Engineer: The target is an RHS Repeat family protein from the Terrabacteria group, possibly just one domain. Its site spans loops and helices, mixing charged and hydrophobic side chains.

Target: MSDVFISYSRKDKAFVERLHQALKQQNRETWVDWEDIPLSADWWQEIERGIEGTNTFVFVISPDSVASEVCDREINHAVKHNKRLVPIVYREGFKQTHPALAKHNWIFLRETDEFDRGFANLPRQLATARLSMAR

Starting minibinder: SYAELIAELSEEELEERGIDGRDFARRLSQAPLKDVRAVIEERREVFREHGLEEEYAERFEGLLEVVDQREAAQ

Analyst: Every structure and binding effect here is computed, not measured. Each substitution is made on the incumbent, the best design so far.

Engineer: Is the Y2P variant worse at binding than the starting design?

Analyst: Yes, it is predicted to be far worse, with no reliable pose. Binder Tyr2 packs against target Asp33, Ile37 and Leu39, and its backbone hydrogen-bonds to Asp33. Proline lacks both the aromatic ring and a backbone NH; either could matter.

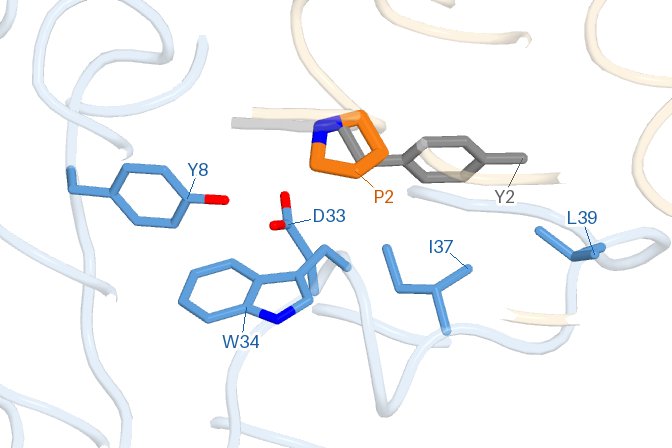
Y2P overlaid on the incumbent's pose near target Asp33, Ile37 and Leu39, with the old side chain gray, the new orange and the target blue. The close-ups each come from a single predicted structure, whose polar contacts are dashed; the text follows the consensus of the predictions, so the two can differ.

Engineer: Does E58A bind worse than the incumbent?

Analyst: Yes, much worse in the predictions. Binder Glu58, in helix 5, forms a salt bridge with target Arg10. Alanine makes no lasting contact, so the lost charge pairing probably hurts.

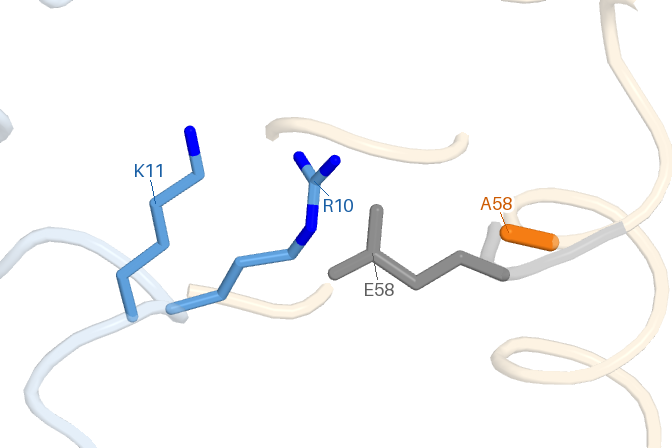
E58A beside target Arg10 and Lys11.

Engineer: Is L5V expected to increase affinity?

Analyst: No, a decrease is expected. Binder Leu5, in helix 1, rests against target Arg10. The shorter valine only grazes it and offers no compensating interaction.

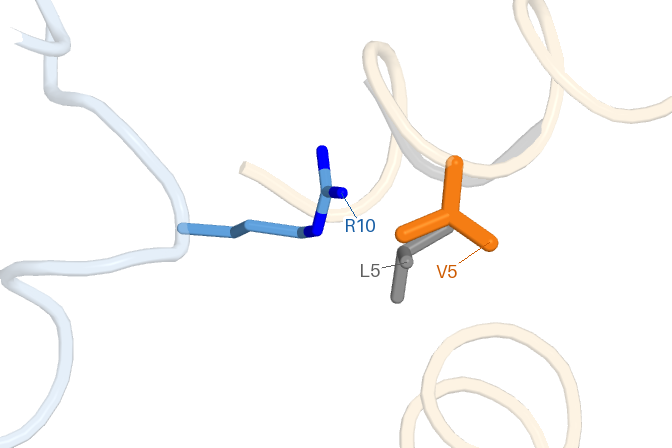
L5V beside target Arg10.

Engineer: Could E58W cost the binder some grip?

Analyst: Yes, the predicted grip loosens sharply, and the placement becomes uncertain. Like alanine, tryptophan cannot form a salt bridge with target Arg10, which suggests bulk is no substitute for charge.

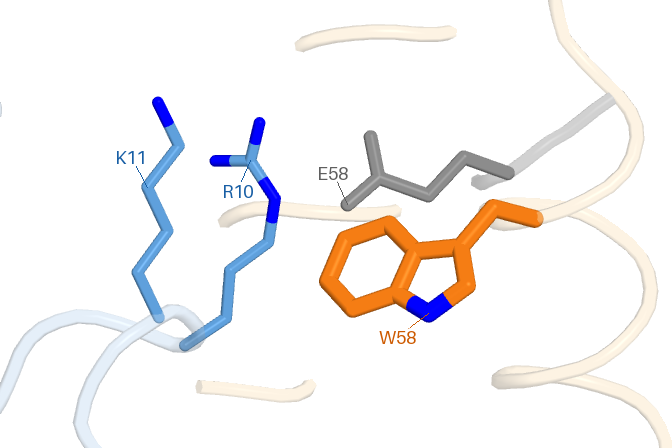
E58W beside target Arg10 and Lys11.

Engineer: Is the I6L variant a worse binder?

Analyst: Yes, the prediction is worse. Both side chains pack against target Trp43 from helix 1. Binder Ala31 loses its backbone hydrogen bond to target Ser40, though that may not be the cause.

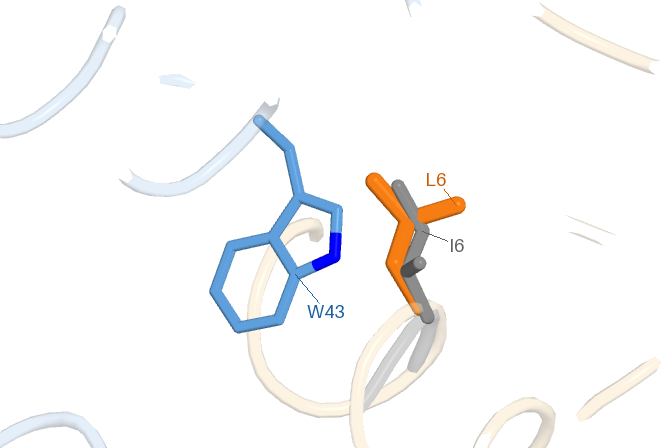
I6L beside target Trp43.

Engineer: Does E4S fall below the incumbent?

Analyst: Yes, far below in modelled binding, without a trustworthy pose. Binder Glu4 packs against target Ser9, Arg10 and Val70, and hydrogen-bonds to Ser68 and the Arg10 backbone. Serine is probably too short to span them.

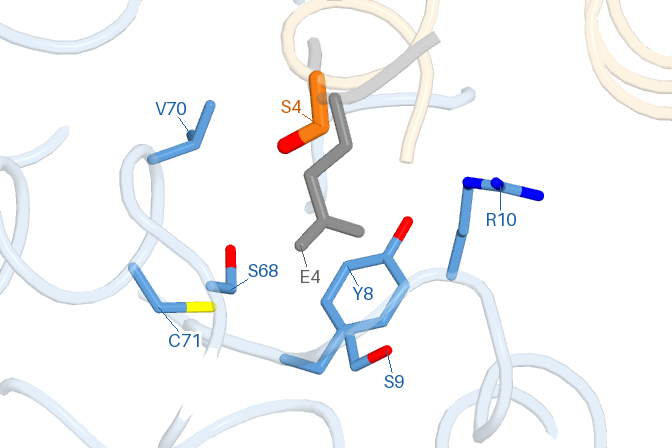
E4S overlaid on the incumbent's pose near target Ser9, Arg10, Ser68 and Val70.

Engineer: Should L28S raise affinity?

Analyst: No, a large decrease is expected, and no dependable pose emerges. Binder Leu28, in helix 3, only brushes target Leu39, Ser40 and Ala41, so contacts explain little. Perhaps it supports the binder's own fold.

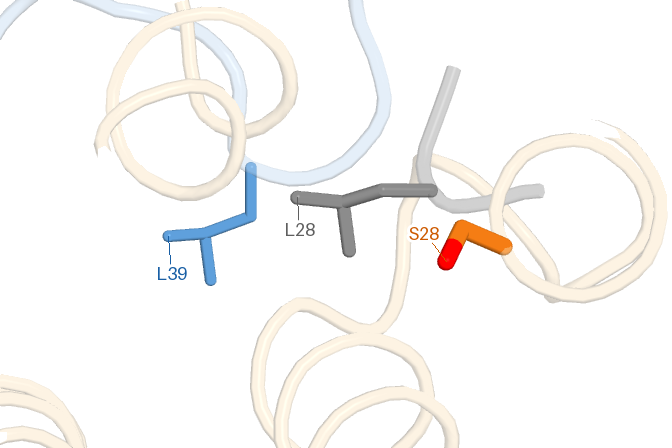
L28S overlaid on the incumbent's pose near target Leu39.

Engineer: Could L33N weaken the hold?

Analyst: Yes, the computed hold weakens. Binder Leu33, in helix 4, trades packing against target Leu39 for a hydrogen bond to Ser40, and binder Ser29 loses contact with target Ala41. Hydrophobic contact seems worth more here.

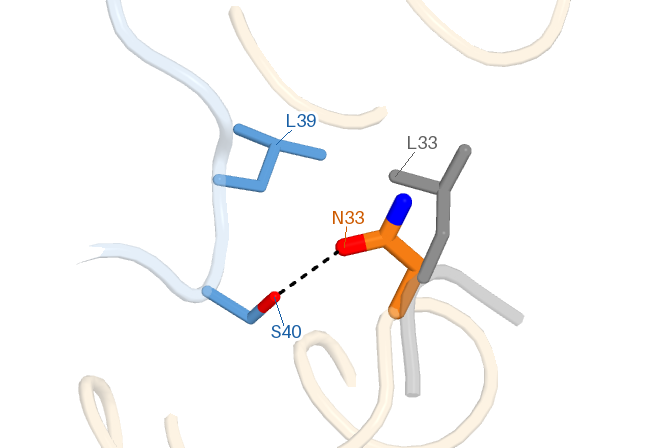
L33N beside target Leu39 and Ser40.

Engineer: Is the R70I variant worse at binding the target?

Analyst: Yes, it is predicted to be worse. From helix 5, binder Arg70 hydrogen-bonds to the backbone of target Asp33, Trp34 and Ile37. Isoleucine's side chain cannot, and finds no steady contact. Binder Ser1 and Ala3 also lose their bonds to target Asp33.

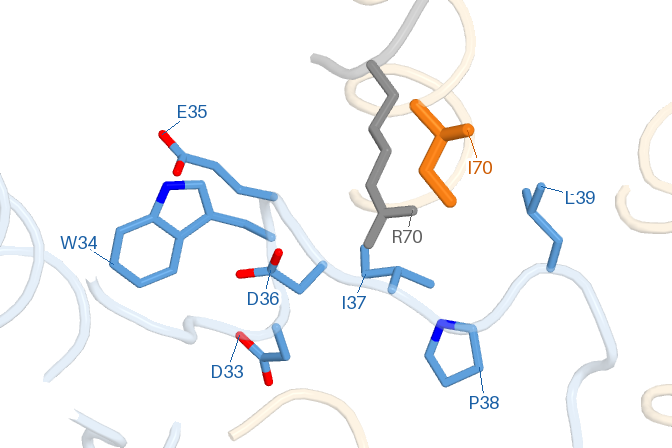
R70I beside target Asp33, Trp34 and Ile37.

Engineer: Is R70Y worse than the incumbent?

Analyst: Yes, far worse by prediction, with an uncertain pose. Tyrosine's hydroxyl presumably cannot replace arginine's spread of hydrogen-bond donors along the target backbone.

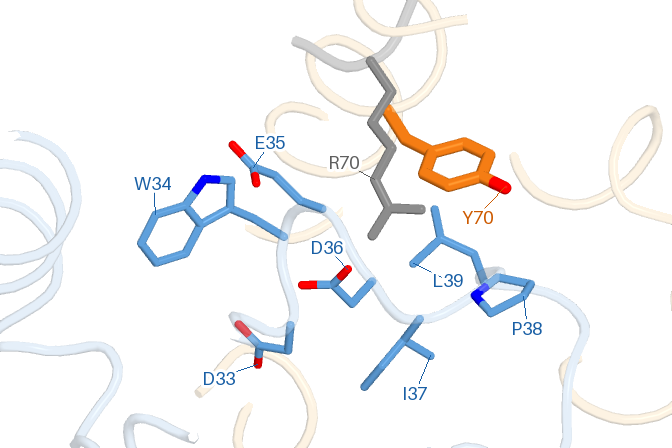
R70Y beside target Asp33, Trp34 and Ile37.

Engineer: Is L5D expected to increase affinity?

Analyst: Yes, a large increase is expected, and it becomes the incumbent. Where leucine only packed, binder Asp5 forms a salt bridge with target Arg10, while binder Glu58 gives up its own. Binder Ala3 also gains packing against target Ile47, and binder Glu4 a backbone hydrogen bond to Arg10. Pairing the charge from helix 1 probably seats that helix better.

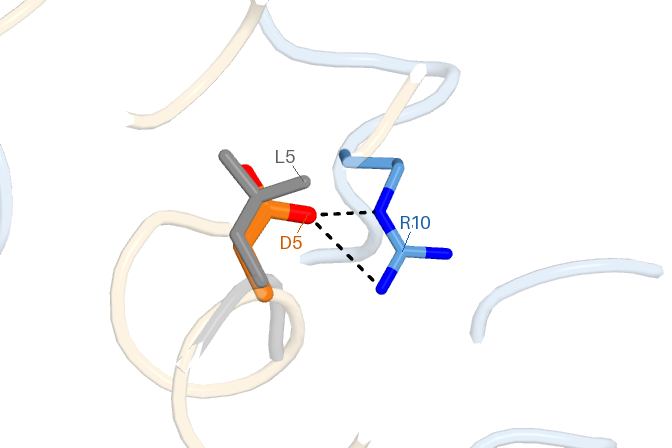
L5D beside target Arg10.

Engineer: Could A3Q loosen the grip?

Analyst: Yes, severely in the model, which finds no convincing pose. Binder Ala3 sits against target Trp43 and Ile47, its backbone bonded to Asp33. Glutamine may not fit there.

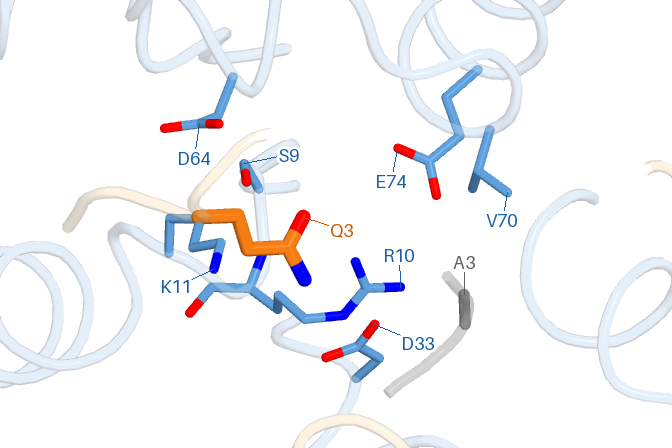
A3Q overlaid on the incumbent's pose near target Asp33, Val70 and Glu74.

Engineer: Is the V36W variant a worse binder?

Analyst: Yes, it is predicted to be much worse. Binder Val36, in helix 4, packs against target Leu39 and Ser40; tryptophan keeps only Leu39. Despite some new contacts elsewhere, binder Ala31 loses its bond to target Ser40, and binder Glu65 its salt bridge with target Lys13. The bulk plausibly shifts the binder.

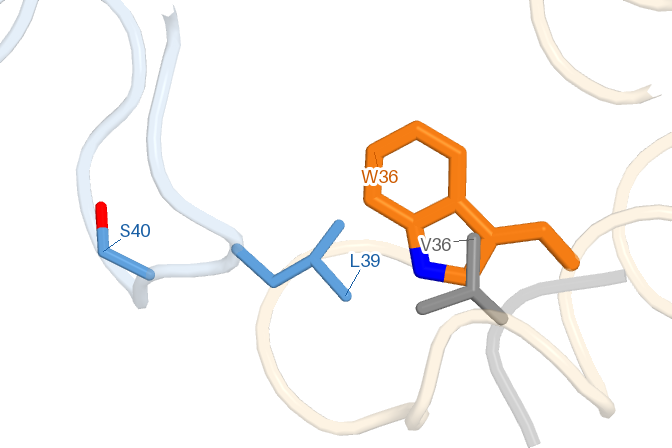
V36W beside target Leu39 and Ser40.

Engineer: Does A3I bind worse than the incumbent?

Analyst: Yes, far worse as modelled, with no reliable placement. Isoleucine is hydrophobic like target Trp43 and Ile47, yet shares glutamine's fate, suggesting that size is the constraint.

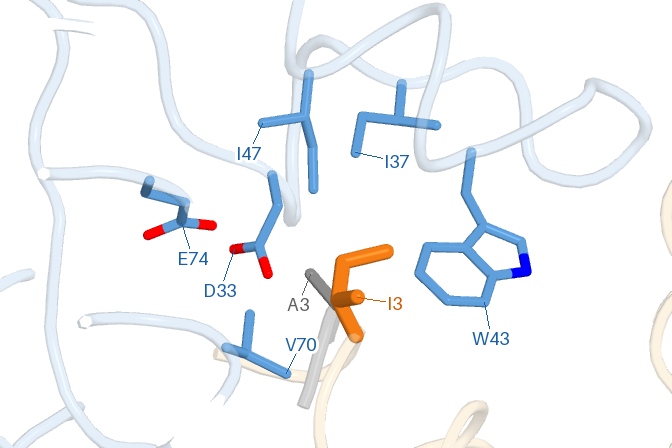
A3I near target Asp33, Trp43 and Ile47.

Engineer: Should E4L increase affinity?

Analyst: No, a steep drop is expected, and the pose is doubtful. Leucine has more bulk than serine but cannot make side-chain hydrogen bonds to target Ser68 or the Arg10 backbone. The position apparently needs both reach and polarity.

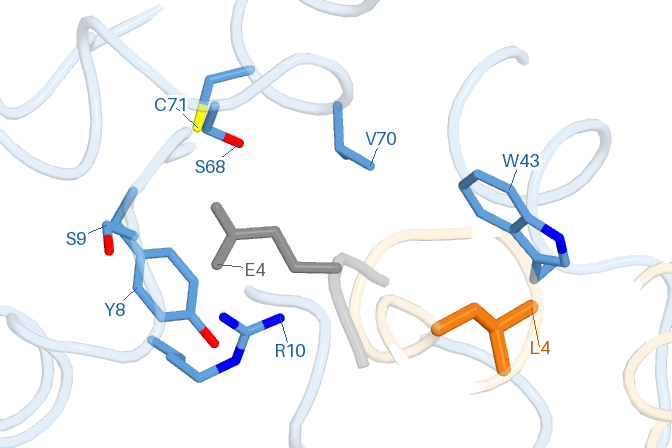
E4L overlaid on the incumbent's pose near target Arg10, Ser68 and Val70.

Engineer: Could A31V cost some grip?

Analyst: Yes, the predicted loss is large. Binder Ala31, in a loop, hydrogen-bonds through its backbone to target Ser40, which valine scarcely reaches. Branching may distort the loop.

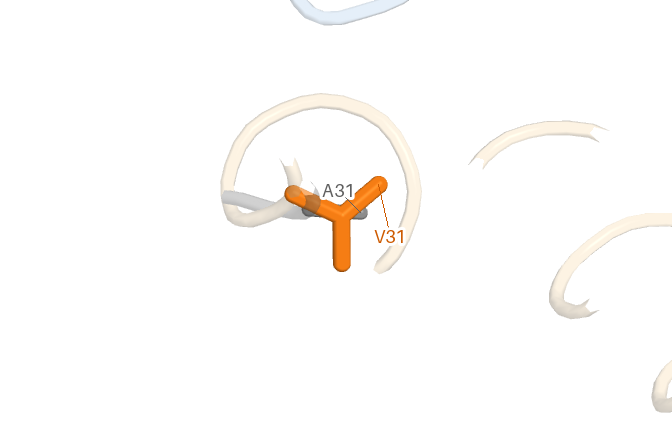
A31V, with no target residue close enough to draw.

Engineer: Is the I6V variant worse at binding?

Analyst: No, it is predicted to be better, and becomes the incumbent. Valine still packs against target Trp43 and, being smaller than isoleucine or leucine, may fit more comfortably. The bond from binder Ala31 to target Ser40 disappears here too, so its loss alone seems not to explain the earlier declines.

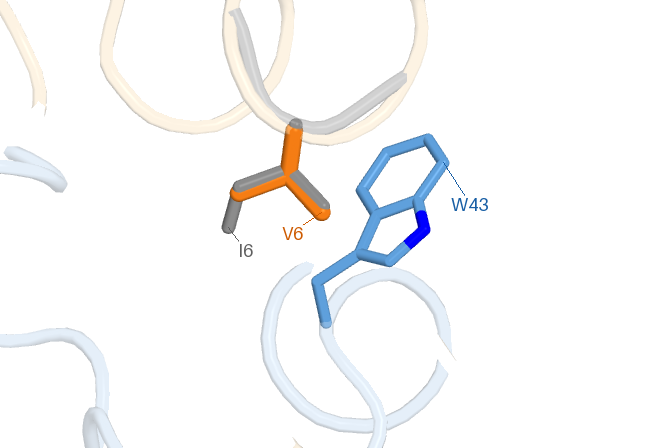
I6V beside target Trp43.

Engineer: Is S1L worse than the incumbent?

Analyst: Yes, far worse in the predictions, without a dependable pose. Binder Ser1 packs against target Tyr8 and hydrogen-bonds to Asp33. Leucine removes the hydroxyl and may crowd the spot.

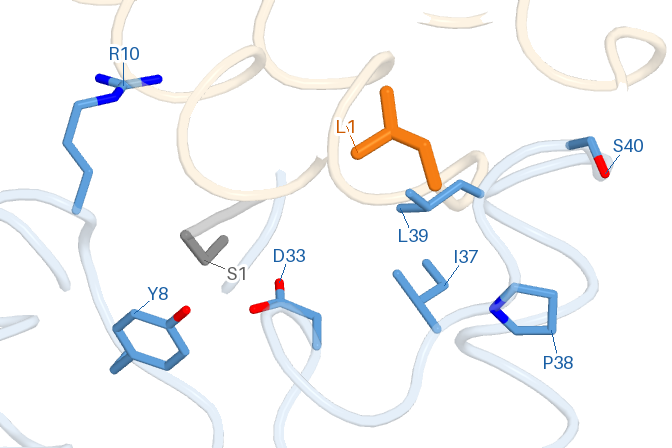
S1L overlaid on the incumbent's pose near target Tyr8 and Asp33.

Engineer: Which design is best overall?

Analyst: The one carrying L5D and I6V, with a confidently modelled interface and far better predicted binding than the start.

Final design: SYAEDVAELSEEELEERGIDGRDFARRLSQAPLKDVRAVIEERREVFREHGLEEEYAERFEGLLEVVDQREAAQ

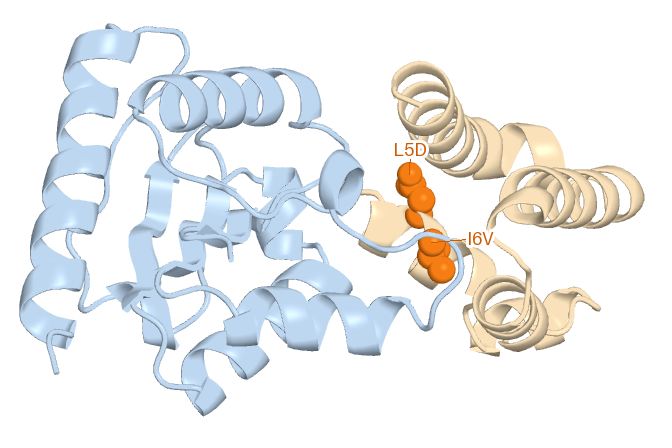
The final complex, with the target pale blue, the binder pale orange, and the L5D and I6V side chains as orange spheres.

Engineer: What does this target want from a binder?

Analyst: The predictions favor a closely fitted N-terminus. Binder Ser1 and Tyr2 engage target Asp33, small Ala3 and Val6 lie against target Trp43, and binder Glu4 reaches target Ser68 and the Arg10 backbone.

They also favor acids facing the target's basic residues. In the final model, binder Asp5 and Glu8 pair with target Arg10, binder Glu58 with target Lys11, and binder Glu65 with target Lys13. Binder Arg70 supplies donors to the target backbone around Trp34, while hydrophobic binder Leu33 and Val36 cover target Leu39.

The predictions argue against proline at binder position 2, extra bulk at 1, 3, 31 or 36, leucine at 6, polar replacements at 28 or 33, and giving up the charged side chains at 4, 58 or 70.